# A minibinder against a Bacteroidota 3-deoxy-D-manno-octulosonate 8-phosphate phosphatase

The surface covered by the binder had three parts: an exposed strand, a loop leading into it, and the face of a neighbouring helix. The target was 3-deoxy-D-manno-octulosonate 8-phosphate phosphatase from Bacteroidota, and the binder was a 63-residue miniprotein. All structures and outcomes described here were computed, and nothing was measured experimentally.

Target sequence: MKIKLLILDVDGTMTNGQIHVSAHGELFKSFNAKDGHGIRSAMQEGVEVAIISTSNSRDIIGARMQMLGISRYYAGPQDKLDVLESWMQELDIEKDSIAFVGDDLNDKTIMEYVGLAACPQDAVEEIKLLVDVVLSKRGGEGCVREFIDRFILSTED

Starting binder: GKAVLVFNDDNDRVIVAPLSDPSDEEDKEYNQEVYDVMTEYFEEKGLDEDLEEFKKMFEEFLQ

Predicted starting complex, target first:
Amino acid sequence: MKIKLLILDVDGTMTNGQIHVSAHGELFKSFNAKDGHGIRSAMQEGVEVAIISTSNSRDIIGARMQMLGISRYYAGPQDKLDVLESWMQELDIEKDSIAFVGDDLNDKTIMEYVGLAACPQDAVEEIKLLVDVVLSKRGGEGCVREFIDRFILSTED
Amino acid sequence: GKAVLVFNDDNDRVIVAPLSDPSDEEDKEYNQEVYDVMTEYFEEKGLDEDLEEFKKMFEEFLQ
């Protein structure tokens, strides 16, 4: 399988899932630098990297995406599969060329749809039983880098 | 105006915190809360050098 589109969740995948919040909303997110390098390398190989998050912390997510050069991302209440299907029409891409990495039950329908689904080591048990790949690294601790190294950068198989 | 504080450390953390322009009194309270919470985060993790660097960056942003 050749991956053309990598879709990433944020909370619990690019982060460890902790929410640093006050009465004013979410104050910051802590990402992983090695994930960032992996994402840039995947994009240099011609893979589209995109984000679908149910978080409403659009400023935090937008800033991180700008740092990484990711132009395609959604943060909001829409169902993740609905968002993906709209992008597939724009990109003229088939589900068998799509990978998704996420960690929790709101990812279930998109995981069942895509050609390759993966989760971090610390994803909830039901998700671990569902996905094609359980990664060895935890969310926010390099699991996205691990996925990219194993399934994007190592692949002339 | 709105700004983003980006802090990187030797442990591969990339912390992204949007801060508000300090010209508004409510925005000053928000920014102080970000400072207090991040200070506690660094202290709990024993990241003293990172905490010192963060404090310097934060003070420069608000000055």
């Amino acid at each position: 399988m050749k991956i053309k589109l990598l879709i990433l969740d944020v909370d619990g995948t690019m982060t460890n899932g902790q929410i640093h919040v006050s009465a004013h909303g979410e104050l910051f997110k802590s990402f992983n630098a090695k994930d960032g390098h992996g994402i840039r390398s995947a994009m240099q190989e011609g893979v589209e990297v995109a984000i679908i998050s149910t978080s409403n912390s659009r400023d935090i997510i937008g800033a991180r995406m700008q740092m990484l050069g990711i132009s395609r991302y959604y943060a909001g209440p829409q169902d993740k599969l609905d968002v993906l299907e709209s992008w597939m029409q724009e990109l003229d891409i088939e589900k068998d060329s799509i990978a998704f990495v996420g960690d929790d039950l709101n990812d279930k329908t998109i995981m069942e749809y895509v050609g390759l689904a993966a989760c971090p080591q610390d994803a909830v048990e039901e998700i671990k039983l569902l996905v094609d790949v359980v990664l060895s690294k935890r969310g926010g601790e390099g699991c996205v880098r691990e996925f990219i190294d194993r399934f994007i950068l190592s692949t002339e198989d | 105006g709105k700004a983003v504080l980006v802090f990187n450390d030797d442990n591969d953390r990339v912390i992204v915190a949007p801060l508000s322009d300090p010209s508004d009194e409510e925005d000053k309270e928000y920014n102080q809360e970000v400072y207090d919470v991040m200070t506690e985060y660094f202290e709990e993790k024993g990241l003293d050098e990172d905490l010192e660097e963060f404090k310097k960056m934060f003070e420069e942003f608000l000055q």

In the starting model, the binder's second strand paired with the target's strand, making backbone hydrogen bonds to Lys29, Phe31 and the adjoining Ala33. Side chains from the binder's sheet met the target helix spanning Asp59 to Met67, while the binder's first helix lay along the target loop from His20 to Phe28. Each round made one substitution in the working design, the best binder up to that point, and was compared with it.

## Round 1: Glu33→Asp

Glu33, on the binder's first helix, hydrogen-bonded to target Ser22 and His24 and packed against Ser22. Shortening it to aspartate improved predicted binding, and Asp33 entered the working design.

The aspartate kept those interactions and added packing against target Leu27. With one methylene fewer, it probably held the same carboxylate against the loop with less flexibility to give up.

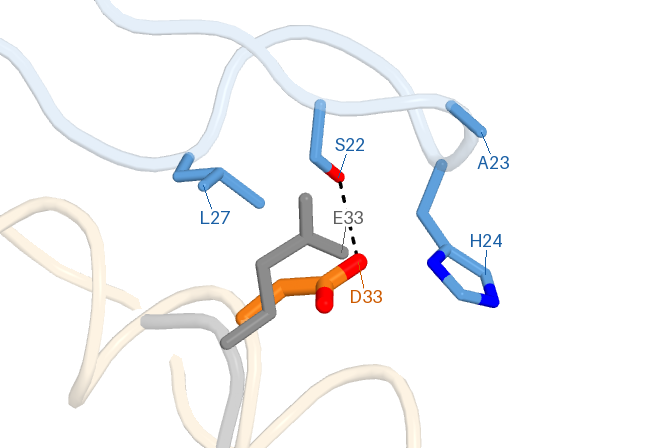
Glu33→Asp beside target Ser22, Ala23, His24 and Leu27, with the old side chain in gray, the new one in orange and target residues in blue. Here and below, any dashes link polar atoms that lie close in one sampled model; some don't hold up in repeat predictions, and the text doesn't count them.

## Round 2: Ala17→Met

Ala17, on the binder's second strand, only grazed target Leu27 and Phe28. The methionine variant scored below the working design and was set aside.

Despite its length, methionine made no more than the same glancing contacts. A flexible side chain that gains no packing may simply be a burden, though the contacts offered no firm explanation.

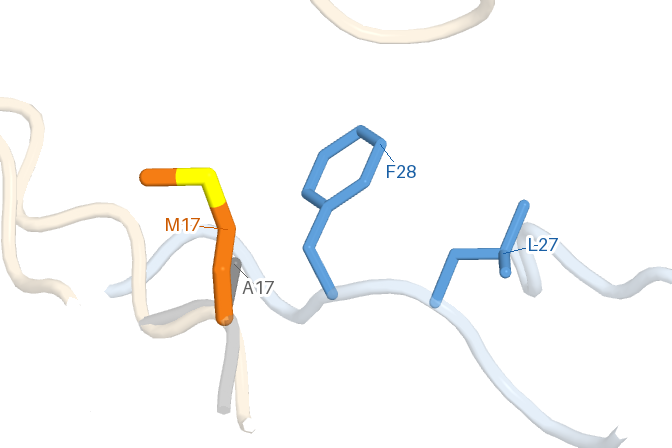
Ala17→Met near target Leu27 and Phe28.

## Round 3: Tyr30→Leu

The ring of the binder's helical Tyr30 rested against target His24 and Leu27. Leucine here was expected to reduce affinity, so the tyrosine stayed.

Leu30 touched target His24 and Gly25 but no longer Leu27. Elsewhere, binder Glu29 gained a hydrogen bond to target His24 and binder Val16 reached target Met67, while binder Pro18, Asp33 and Tyr41 each lost a packing contact. The broad aromatic ring seemed better at spanning the loop and keeping the helix seated.

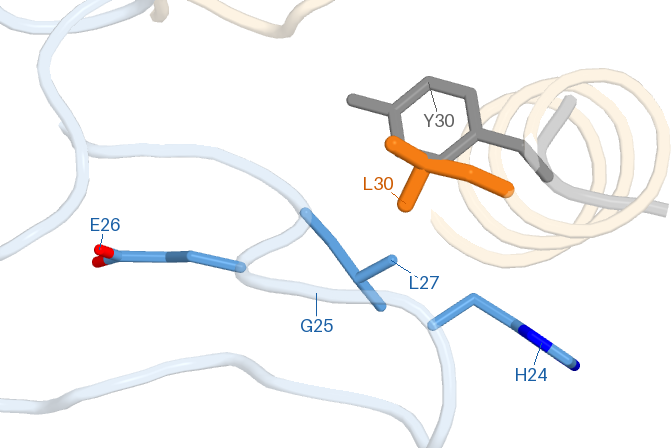
Tyr30→Leu against target His24, Gly25, Glu26 and Leu27.

## Round 4: Val4→Phe

Val4, on the binder's first strand, packed against Ala63 of the target helix. Phenylalanine was predicted to destabilize the complex and was not adopted.

The ring retained Ala63 and also reached target Asp59. That extra contact set a nonpolar group beside a carboxylate that prefers water or a charged partner, which may have cost more than it returned.

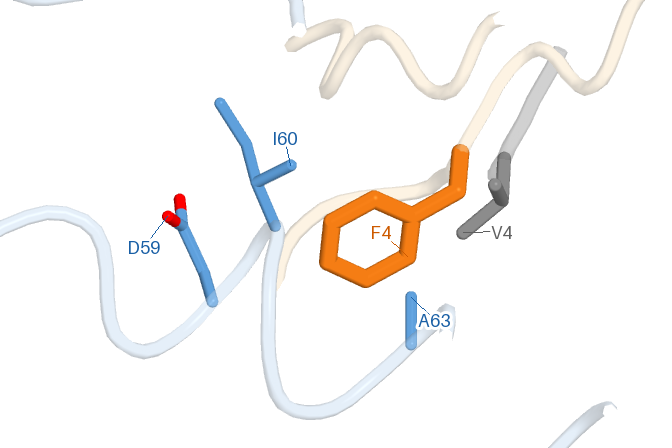
Val4→Phe facing target Asp59, Ile60 and Ala63.

## Round 5: Val37→Tyr

One turn along the binder's helix from Asp33, Val37 lay against target Leu27. With tyrosine in its place, the design was less likely to bind, by the model, and valine was retained.

Tyr37 hydrogen-bonded to target His20 and packed on His20, Leu27 and Phe28. New contacts also appeared elsewhere, including a hydrogen bond from binder Tyr30 to the backbone of target Glu26. These gains did not explain the result, and they showed that a more extensive interface need not fare better.

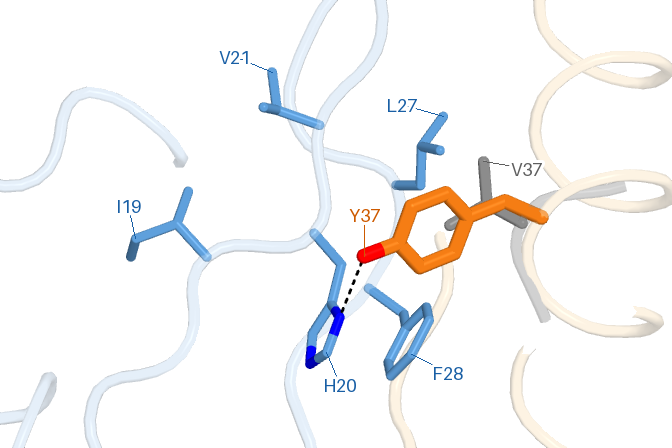
Val37→Tyr among target Ile19, His20, Val21, Leu27 and Phe28.

## Round 6: Asp33→Tyr

Binder Asp33 held hydrogen bonds to target Ser22 and His24 and packed against Ser22 and Leu27. Predicted binding was sharply reduced with tyrosine, and the aspartate remained.

The model could not place this variant on the target with confidence, so no new contacts could be assigned. Most likely a large ring could neither fit the site nor reproduce the carboxylate's hydrogen bonds.

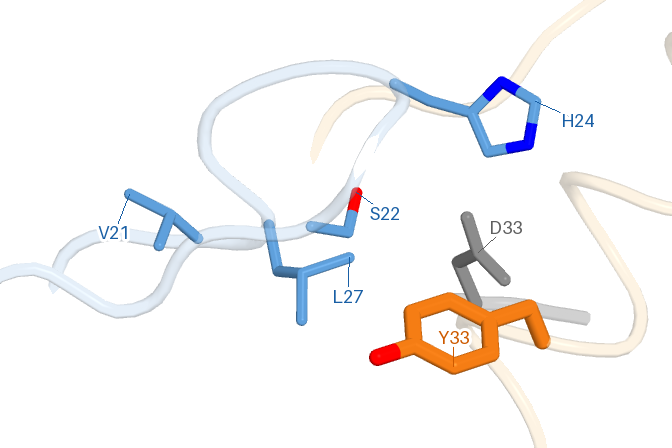
Asp33→Tyr near target Val21, Ser22, His24 and Leu27.

## Round 7: Lys45→Asn

Lys45, far along the binder's first helix, just brushed target Gln18. Asparagine left predicted binding essentially unchanged, and the working design kept its lysine.

Asn45 had no consistent partner on the target. The position appeared to lie at the fringe of the interface, where length and charge mattered little.

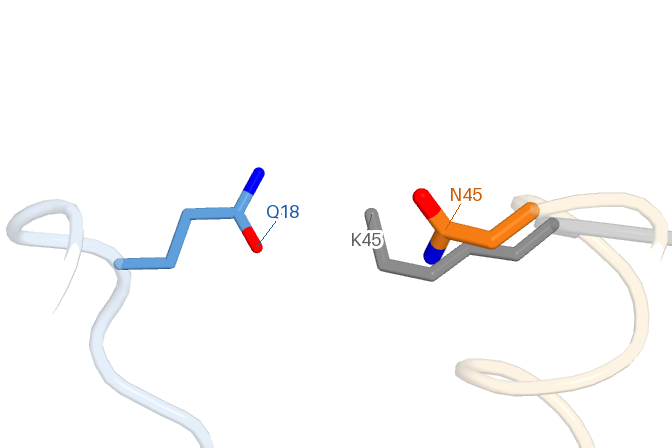
Lys45→Asn near target Gln18.

## Round 8: Val14→Thr

Val14, in the binder's pairing strand, made a backbone hydrogen bond to target Phe31, and its side chain packed against target Phe31, Ala33 and Arg64. Threonine was expected to reduce affinity and was not carried forward.

The backbone bond survived, but of the side-chain contacts only Arg64 remained, although binder Val37 picked up target Phe28. Threonine is close to valine in shape, so the likely problem was a hydroxyl replacing a methyl on a largely nonpolar patch.

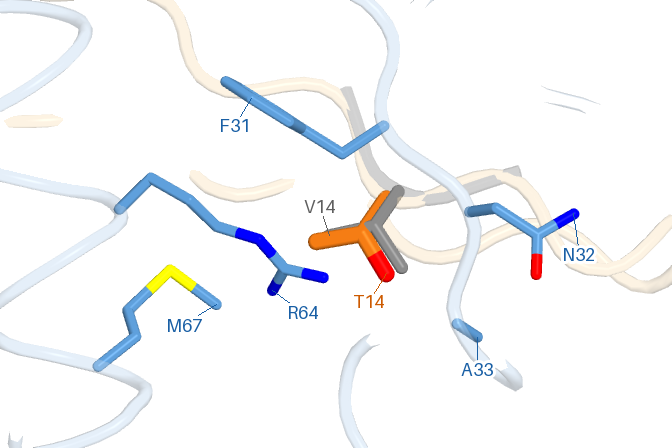
Val14→Thr among target Phe31, Asn32, Ala33, Arg64 and Met67.

## Round 9: Val16→Trp

On the same face of that strand, binder Val16 formed a backbone hydrogen bond with target Lys29 and packed against target Phe31 and Ile60. The tryptophan variant scored far below the working design, which kept Val16.

No reliable bound arrangement emerged. The indole was probably too large for the space between the target's strand and helix, where crowding would also threaten the backbone pairing.

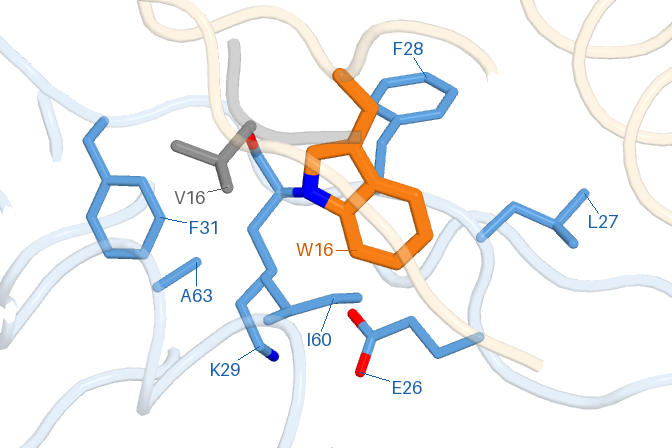
Val16→Trp, with the variant laid onto the earlier design's pose, near target Phe28, Lys29, Phe31, Ile60 and Ala63.

## Round 10: Pro18→Val

Pro18, toward the end of the binder's second strand, touched target Asp59 and Ile60. Valine was predicted to stabilize the complex and joined Asp33 in the working design.

Val18 had the same two partners. Binder Lys2 now packed against target Asp59 in addition to forming a salt bridge with it, and binder Glu29 gained packing and a hydrogen bond with target His24, while binder Tyr41 lost target His20. Valine favors strand geometry and restores the backbone NH that proline lacks, so it may have settled the strand while remaining compact.

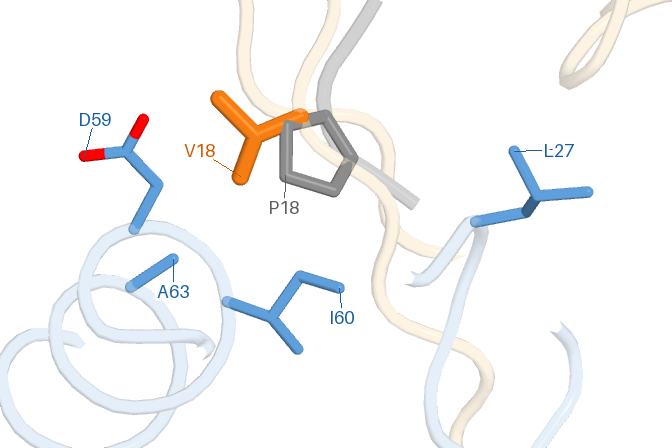
Pro18→Val near target Leu27, Asp59, Ile60 and Ala63.

## Round 11: Val18→Phe

The binder's new Val18 sat against target Asp59 and Ile60. Enlarging it to phenylalanine reduced predicted binding, and valine stayed.

Phe18 still touched both residues, but binder Lys2 lost its salt bridge and packing with target Asp59, and binder Val4 lost target Ala63. Binder Tyr41 regained target His20. The ring plausibly propped the binder's first strand away from the target helix.

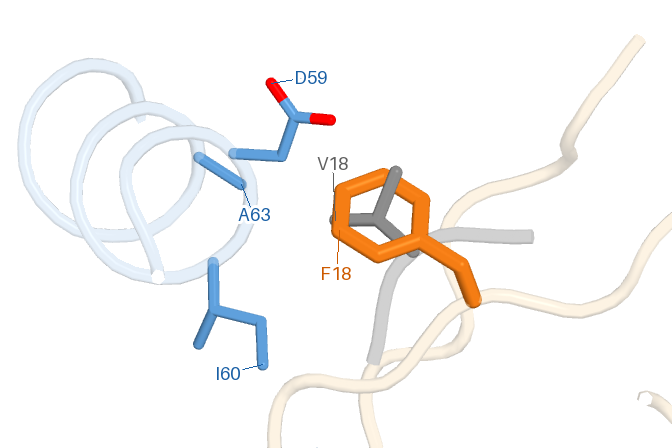
Val18→Phe facing target Asp59, Ile60 and Ala63.

## Round 12: Asp12→Gly

At the other end of the pairing strand, binder Asp12 made a backbone hydrogen bond to target Ala33, and it packed against and formed a salt bridge with target Lys34. The glycine variant scored about level with the working design, so Asp12 was left in place.

Glycine preserved the backbone bond but gave up Lys34, and binder Ile15 lost contact with target Ser30. The salt bridge apparently contributed little, as often happens when water competes for both charges.

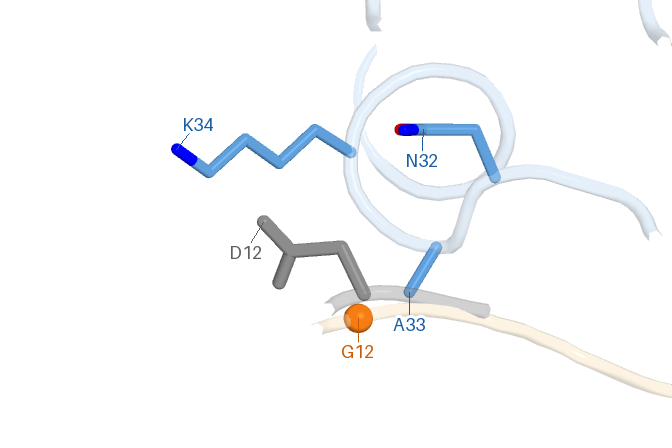
Asp12→Gly beside target Asn32, Ala33 and Lys34.

## Round 13: Val18→His

Binder Val18, packed against target Asp59 and Ile60, was next exchanged for histidine. By the model, this variant was less likely to bind, and it was dropped.

His18 kept both contacts and binder Val16 gained target Arg64, but binder Lys2 again lost its packing and salt bridge with target Asp59. Since a polar ring and a nonpolar ring had caused the same loss, bulk seemed the likelier culprit.

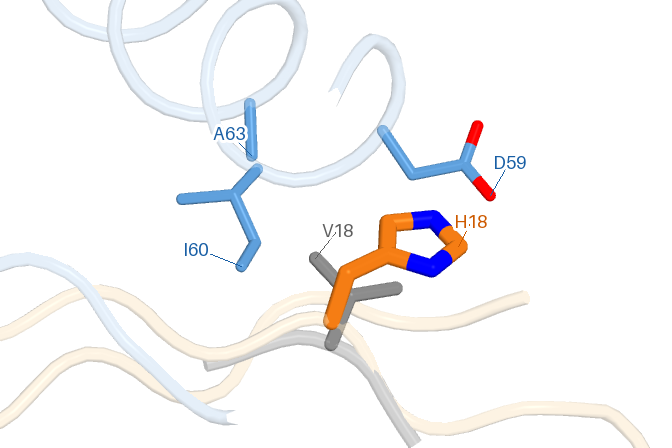
Val18→His facing target Asp59, Ile60 and Ala63.

## Round 14: Asp33→Thr

This round returned to binder Asp33, with its hydrogen bonds to target Ser22 and His24 and its packing on Ser22 and Leu27. Threonine was expected to reduce affinity greatly, and aspartate was kept.

Thr33 retained only the Leu27 contact. Binder Glu29 also stopped packing on target His24, and binder Val37 on target Phe28. With glutamate and aspartate both making the hydrogen bonds, and tyrosine and threonine both faring badly, the loop appeared to need a carboxylate here.

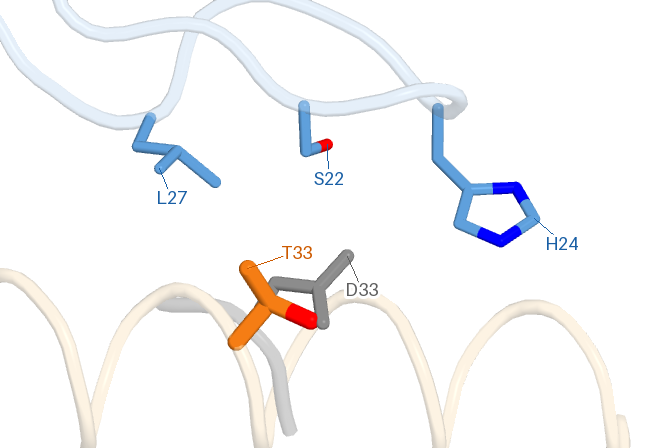
Asp33→Thr beside target Ser22, His24 and Leu27.

## Round 15: Tyr41→Trp

Tyr41, on the binder's first helix, had initially touched target His20 and Phe28 but by now had no persistent target contact. Tryptophan was expected to enhance affinity and became part of the working design.

Trp41 packed against target Phe28, while binder Val37 lost its contact with that ring. The larger indole probably covered this hydrophobic side chain better, from a position with room for the bulk.

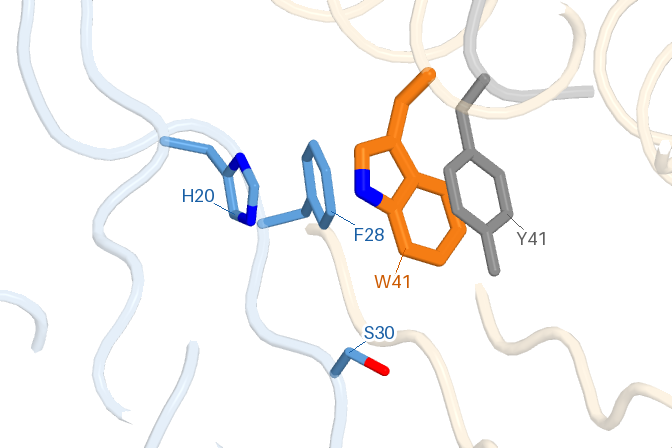
Tyr41→Trp near target His20, Phe28 and Ser30.

## Round 16: Met38→Gln

Met38, on the same binder helix, also packed against target Phe28. Glutamine was predicted to destabilize the complex severely, so methionine remained.

Gln38 still touched Phe28, and the only contact lost was between binder Tyr30 and target Glu26. The size of the penalty therefore suggested a chemical mismatch: a polar amide is costly to withdraw from water into nonpolar surroundings.

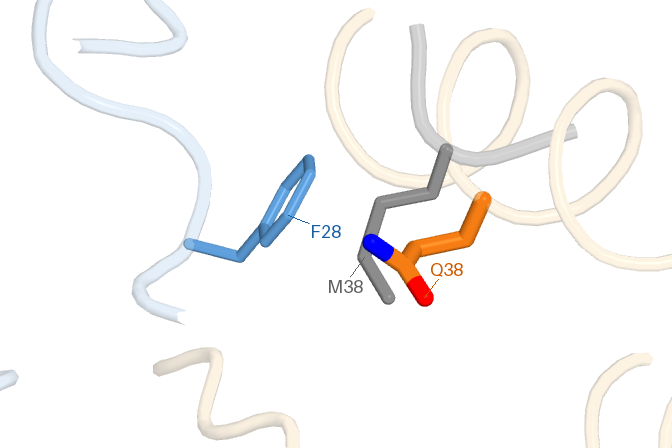
Met38→Gln against target Phe28.

## Round 17: Val6→Gly

Val6, on the binder's first strand, packed against target Met67. Predicted binding was reduced when glycine replaced it, and the valine was kept.

Gly6 made no lasting target contact. Binder Lys2 lost its packing on target Asp59, though binder Val16 gained target Arg64. The substitution removed a hydrophobic contact and may also have loosened the sheet, since glycine is a poor strand former.

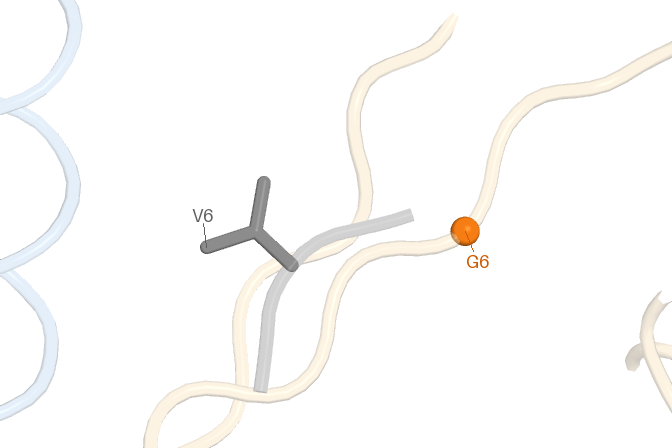
Val6→Gly, with the old binder laid onto the new pose and no target residue close enough to be drawn.

## Round 18: Met38→Leu

Binder Met38, still resting on target Phe28, was replaced with leucine. Predicted binding was about the same, and the working design retained methionine.

Leu38 packed on Phe28 as methionine had. Set beside the glutamine result, this suggested that nonpolar character mattered more here than exact shape.

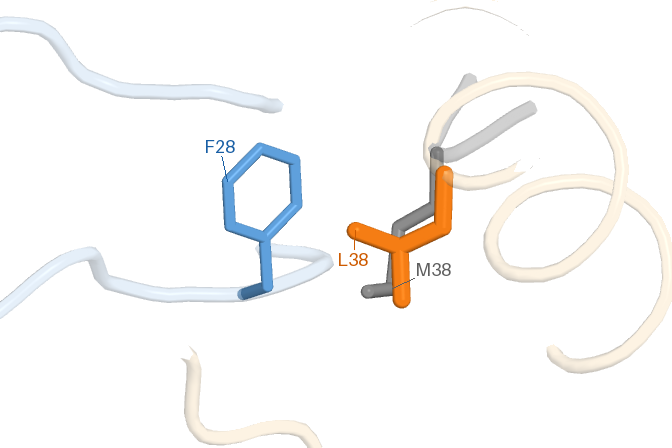
Met38→Leu against target Phe28.

## The final design

The best design carried Glu33→Asp + Pro18→Val + Tyr41→Trp. It scored far above the starting binder, and its interface was predicted with confidence.

Final binder: GKAVLVFNDDNDRVIVAVLSDPSDEEDKEYNQDVYDVMTEWFEEKGLDEDLEEFKKMFEEFLQ

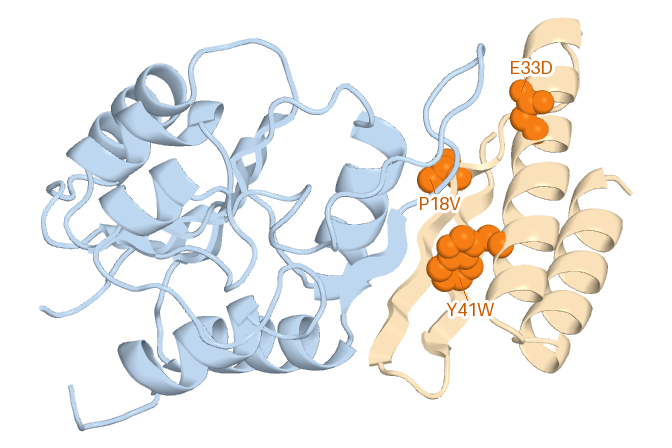
The whole final complex, with the target in pale blue, the binder in pale orange and the side chains that differ from the start as orange spheres.

## What this target wants from a binder

The predictions favored a binder strand paired with the target's backbone at Lys29, Phe31 and Ala33, and carrying compact nonpolar side chains. Valines at binder positions 14, 16 and 18 suited the patch around target Phe31 and Ile60, and valines at 4 and 6 covered target Ala63 and Met67. The changes to avoid on this face were large rings at 4, 16 or 18, a hydroxyl at 14 and glycine at 6. Across the strand, binder position 17 did better with alanine than with methionine.

Along the target loop, the predictions favored a carboxylate at binder position 33, preferably aspartate, to hydrogen-bond with target Ser22 and His24. Tyrosine at binder position 30 and valine at 37 were the preferred cover for target Leu27. Target Phe28 was best met by methionine or leucine at binder position 38 and tryptophan at 41, whereas binder Lys45 and the side chain of binder Asp12 appeared to matter little. The heaviest predicted penalties came from losing the carboxylate at 33, placing tryptophan at 16 or putting a polar amide at 38.